The target is small ribosomal subunit protein uS7.

Target sequence: MSRRKTIEKRPVTPDPRFNSVLVAKFTNGLMERGKKSLAQRIFYDAMDLVADRMKDEEPLTVFEEAMEKVRPRVEVKSRRVGGATYQVPMEIRQARRNALAIRWIISYAKSRSGKCMSEKLASEVMDAFNNRGAAVKKRDDTHRMAEANKAFAHYRW

Starting binder: PSAEEQVVDALAEFVKAGGKTRADKDAFMFRAFSIFVAYLMKFPHLSPAKETRKALKRVKEVGKAAKKLSREERREKVRAIFDDIDELAAQ

Predicted complex (target, then binder):
Amino acid sequence: MSRRKTIEKRPVTPDPRFNSVLVAKFTNGLMERGKKSLAQRIFYDAMDLVADRMKDEEPLTVFEEAMEKVRPRVEVKSRRVGGATYQVPMEIRQARRNALAIRWIISYAKSRSGKCMSEKLASEVMDAFNNRGAAVKKRDDTHRMAEANKAFAHYRW
Amino acid sequence: PSAEEQVVDALAEFVKAGGKTRADKDAFMFRAFSIFVAYLMKFPHLSPAKETRKALKRVKEVGKAAKKLSREERREKVRAIFDDIDELAAQ
């Protein structure tokens, strides 16, 4: 317990198909109950569906663009000042930007109608690539909320 | 309750609290801000930052006058704010 490294993080091994650290991080987010092989299969099947539907695009490129479309730049964070709680706009560190984008794509894919997680994930990824879908909407709403809270400071009584 | 009714309720609570202290004013403005932002988020083509600012200027004036107004009169003034938002959103 107390023998763990406290400040160093182990590098994430790139995935075996695309040799991508980002893909490896994404499949870790897909993983349930330690089932890495299942999560990888779901992701790779989704990428095969993307390749089939978007023949003029590399599936890794589509995925990387989808991630960039969903990554938020700013969010609100609650701060306590003098016993009151305020929503303060804050820029997001790169690691958290990645984590949020991964979380949103996966969660909104899961909430789609349909039977197969690979199909739902492919659909969400392709929508995000085209700047559409629920994950992109979540990014937009996060930015719009931060913008609104920035403005509020100027219009208190 | 509707966004309109929530703002009317916030006005009633502000009047009941006395409406004189900085704390009373801050609580009212934050409550109103929260209601307007949530309402305006429904309209992707509108800027919540811009349109909430406009609504807050107007609702602050209603708050200043609230003790002199009946609940029905407060509702009419608040409704006018939401009617303008709805008209803008329809464009």

All structures and binding effects described here were predicted by computation, not measured.

## Variant 1: Pro48→Ala

With Pro48→Ala in the binder, predicted binding was weaker than in the starting design, the initial reference. Pro48, in helix 3, had rested against the target's Arg144, and the variant could not be placed reliably. Proline's ring may have supplied both contact surface and backbone rigidity.

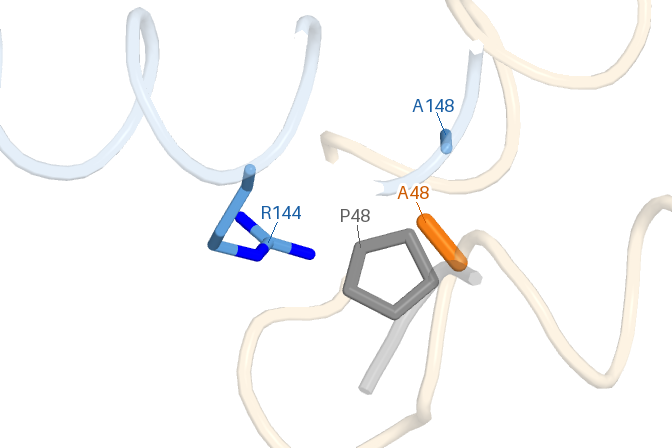
Pro48→Ala beside target Arg144 and Ala148, with the old side chain gray, the new one orange and the target residues blue. Throughout, dashed lines are the polar contacts of just the one model drawn; the description keeps to bonds found in a majority of the models.

## Variant 2: Phe14→Ile/Lys25→Leu

Compared with the reference, the binder carrying Phe14→Ile/Lys25→Leu showed a large loss of predicted affinity. Phe14 in helix 1 and Lys25 in helix 2 had both touched the target's Trp157, and no dependable binding mode remained. Shorter, branched side chains may cradle tryptophan less well, though neither swap was tested alone.

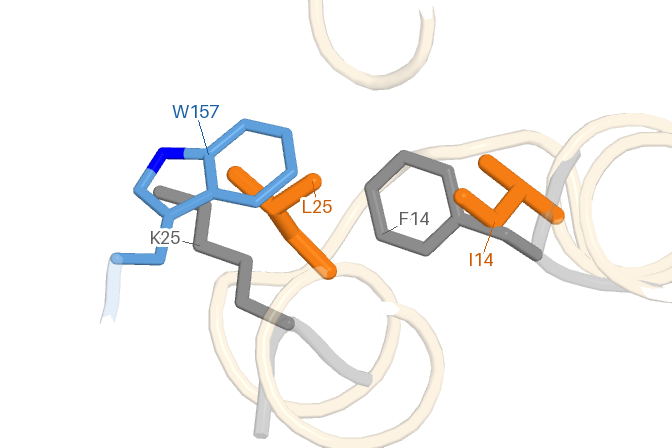
Phe14→Ile/Lys25→Leu near target Trp157, overlaid on the reference pose.

## Variant 3: Met41→Tyr/Ala49→Val

The prediction for Met41→Tyr/Ala49→Val was reduced affinity. Met41 in helix 2 had lain against the target's Asp141 and Arg144, with a backbone hydrogen bond to the latter, while Ala49 in helix 3 met target Glu147. The variant's placement was uncertain, but added bulk at either site could have spoiled a close fit.

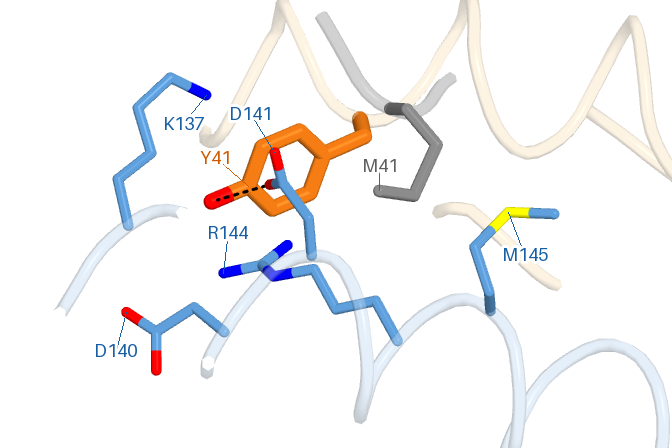
Met41→Tyr with target residues including Asp141, Arg144 and Met145.

## Variant 4: Phe30→Asn/Met41→Tyr

Relative to the reference, Phe30→Asn/Met41→Tyr was predicted to strongly disfavor complex formation. Phe30 in helix 2 had leaned on the target's Phe152, and no convincing complex emerged. Tyr41 appeared in the previous variant too, so the steeper drop hints that polar asparagine was a poor partner for the target's ring.

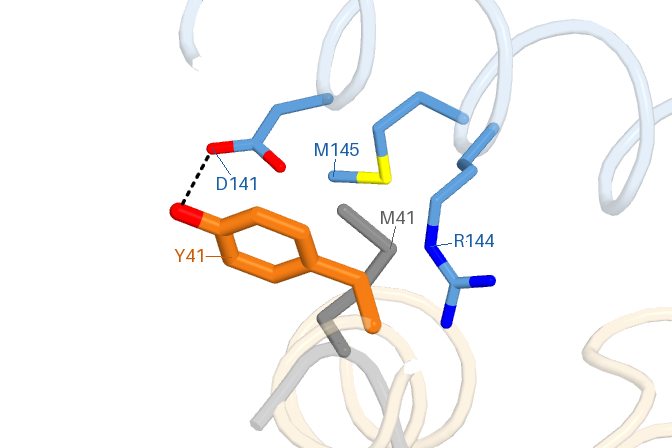
The Met41→Tyr swap beside target Asp141, Arg144 and Met145.

## Variant 5: Asp26→Arg/Lys42→Glu

With Asp26→Arg/Lys42→Glu, both in helix 2, binding was expected to be far poorer. Asp26 had formed a salt bridge with the target's Arg156, whereas Lys42 had no steady contact. Facing one positive charge with another is a plausible cause, although the swaps came together and the new geometry was unresolved.

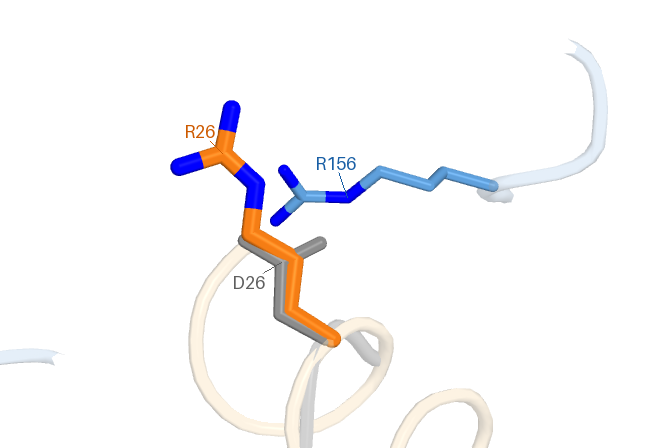
Asp26→Arg near target Arg156, overlaid on the reference pose.

## Variant 6: Leu40→Ile/Arg53→Gln

In the Leu40→Ile/Arg53→Gln variant, modelled binding was far stronger, and it became the reference. Position 40 in helix 2 only grazed the target's Arg144 before and after. In helix 3, Arg53 had contacted target Tyr155, while Gln53 met target Ala151. Elsewhere, the binder's Val37 lost touch with target Ala148. A shorter, neutral side chain may suit the surface around that Ala151, but the gain belongs to the pair.

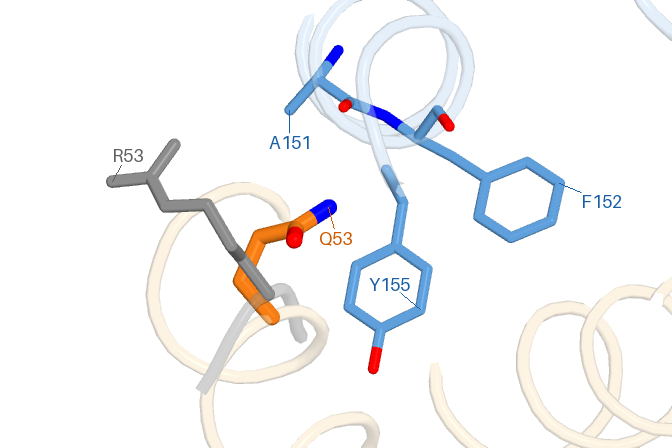
Arg53→Gln with target Ala151, Phe152 and Tyr155.

## Variant 7: Leu46→Ile

Against the new reference, the binder carrying Leu46→Ile lost predicted affinity. This loop position kept its backbone hydrogen bond with the target's Arg144, so the contacts did not explain the decline.

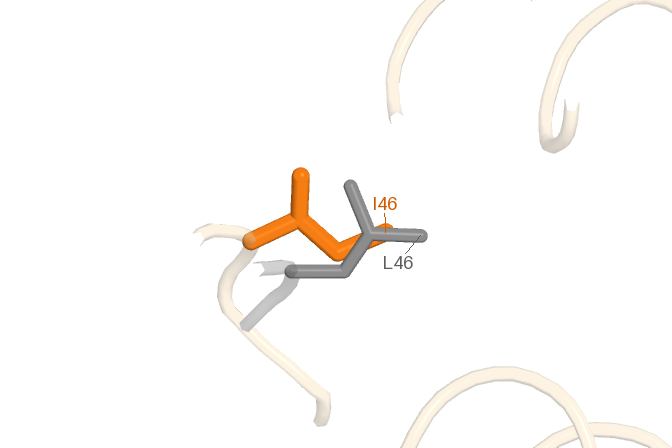
Leu46→Ile, with no target residue close enough to be drawn.

## Variant 8: Met41→Gln/Ala49→Val

Met41→Gln/Ala49→Val was computed to be strongly affinity-reducing. Met41 had contacted the target's Asp141 and Arg144, and Ala49 its Glu147, but the variant had no trustworthy placement. Glutamine is more polar than methionine and valine bulkier than alanine, and either change could have mattered.

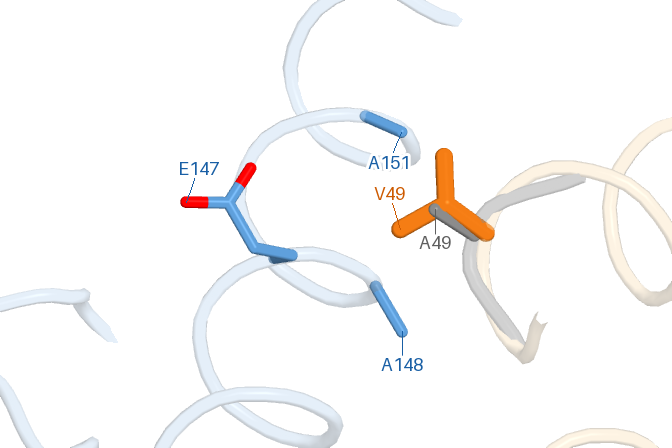
Ala49→Val near target Glu147, Ala148 and Ala151, overlaid on the reference pose.

## Variant 9: Leu56→Phe/Lys60→Leu

In the model, Leu56→Phe/Lys60→Leu seemed to make complex formation much less favorable. Both helix 3 positions kept their target partners: Phe152 and Tyr155 for 56, and Trp157 for 60. The binder's Met29 even gained contacts with target Phe152 and Arg156, as did its Val37 with target Ala148. The contacts left this loss unexplained, a reminder that touching more residues need not mean fitting better.

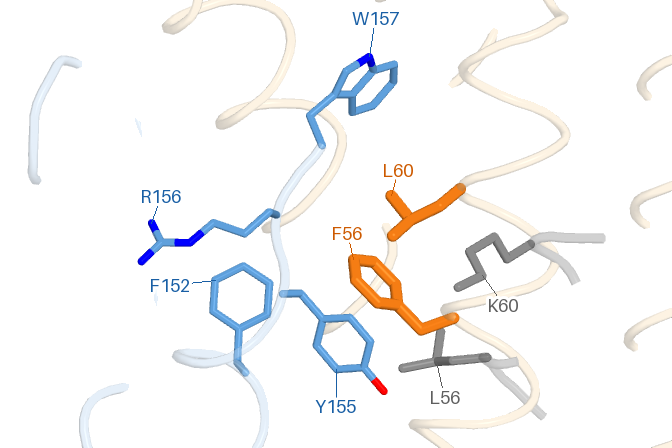
Leu56→Phe/Lys60→Leu with target Phe152, Tyr155, Arg156 and Trp157.

## Variant 10: Leu56→Trp

With Leu56→Trp, binding was predicted to be far poorer. Leucine had nestled against the target's Phe152 and Tyr155, and the variant could not be positioned with confidence. Tryptophan was probably too large for the space beside those rings.

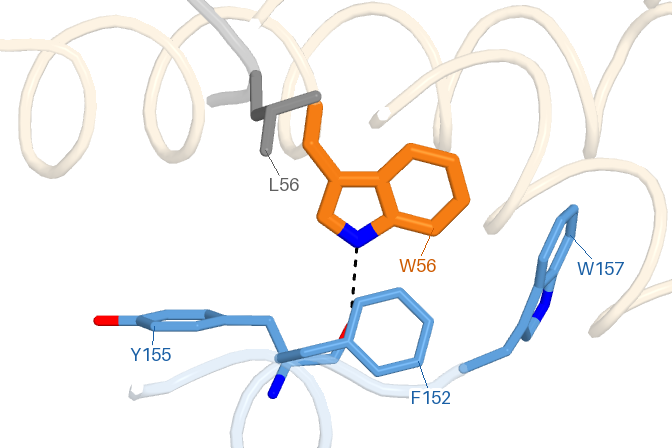
Leu56→Trp beside target Phe152, Tyr155 and Trp157.

## Variant 11: Phe43→Ile

In the Phe43→Ile variant, computed binding was far weaker than in the reference. This loop residue lost its backbone hydrogen bond with the target's Arg144 and now only brushed it. Isoleucine branches close to the backbone, which may have shifted the loop out of bonding position.

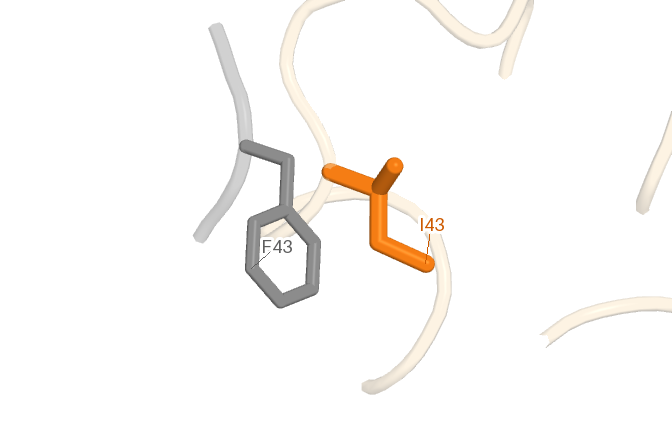
Phe43→Ile, with no target residue near enough to appear.

## Variant 12: Ser34→Gln/Val37→Leu

The binder carrying Ser34→Gln/Val37→Leu in helix 2 gained predicted affinity and became the reference. Position 34 had no steady target contact in either form. Val37 had reached only the target's Met145, while Leu37 also reached its Ala148. Leucine's longer reach over this nonpolar patch is a likely explanation, though Gln34 may have contributed.

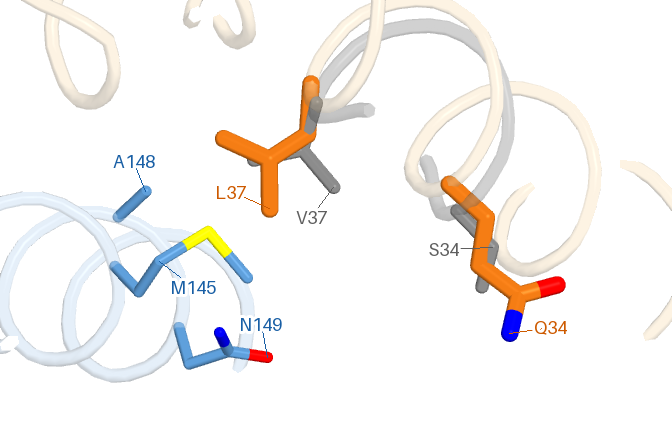
Ser34→Gln/Val37→Leu with target Met145, Ala148 and Asn149.

## Variant 13: Phe33→Trp

The prediction for Phe33→Trp was sharply reduced affinity. Phe33 in helix 2 had sat against the target's Ala148, Asn149 and Phe152, and no reliable arrangement was found with tryptophan. The site may accommodate a single ring but not a fused pair.

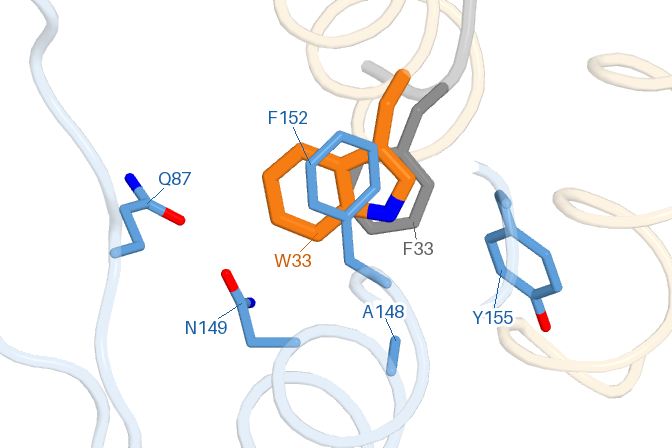
Phe33→Trp with target residues including Ala148, Asn149 and Phe152.

## Variant 14: Leu37→Phe/Lys60→Phe

Relative to the reference, Leu37→Phe/Lys60→Phe was predicted to weigh heavily against complex formation. Leu37 had covered the target's Met145 and Ala148, and Lys60 had lain against its Trp157. The new contacts were uncertain, but a rigid ring may have crowded either site.

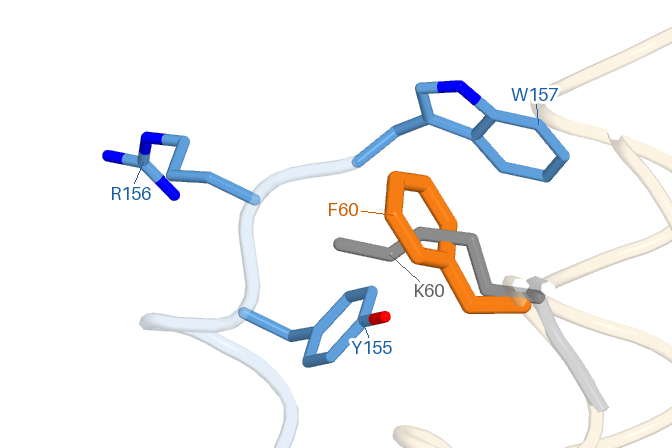
Lys60→Phe near target Tyr155, Arg156 and Trp157, overlaid on the reference pose.

## Variant 15: Phe30→Leu

With Phe30→Leu, binding was expected to be better, and the swap was kept. Leu30 preserved the contact with the target's Phe152 and added one with Tyr86 on a target strand. Alongside the earlier asparagine variant, this suggests that the position favored a nonpolar side chain but did not need a ring.

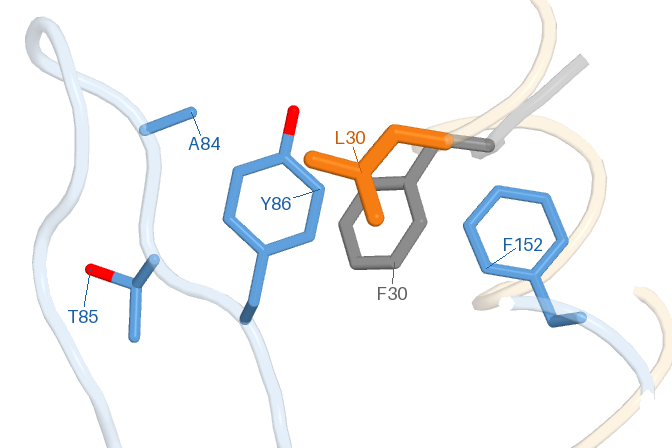
Phe30→Leu with target Ala84, Thr85, Tyr86 and Phe152.

## What this target wants

Variant 15 was the best design overall, with far better predicted binding than the start. It carried Phe30→Leu/Ser34→Gln/Val37→Leu/Leu40→Ile/Arg53→Gln.

Final binder: PSAEEQVVDALAEFVKAGGKTRADKDAFMLRAFQIFLAYIMKFPHLSPAKETQKALKRVKEVGKAAKKLSREERREKVRAIFDDIDELAAQ

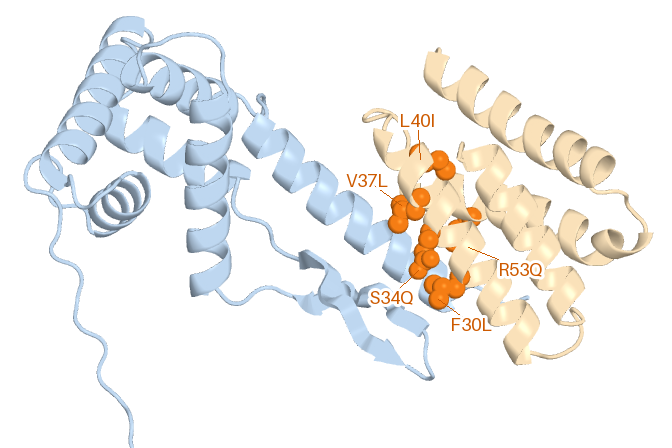
The final complex, with the target pale blue, the binder pale orange and the side chains that differ from the start as orange spheres.

The predictions favor a closely fitted, nonpolar binder face against the target's Met145, Ala148 and Phe152: leucines at 30, 37 and 56, with phenylalanine at 33. They also favor Gln53 beside target Ala151, though it was tested only together with Ile40.

Around the target's Arg144 and Glu147, they favor keeping the binder's flexible Met41, rigid Pro48 and small Ala49, plus the loop residues Phe43 and Leu46 with their backbone hydrogen bonds. The target's Trp157 was best served by the binder's Phe14, Phe28 and Met29 and the long lysines at 25, 60 and 64.

The predictions argue against tryptophan at binder positions 33 and 56, isoleucine at 43 and 46, and alanine at 48. Paired swaps also caution against rings at 37, 41, 56 and 60, a polar residue at 30, and a positive charge at 26, although the Asp26 salt bridge was absent from the final interface.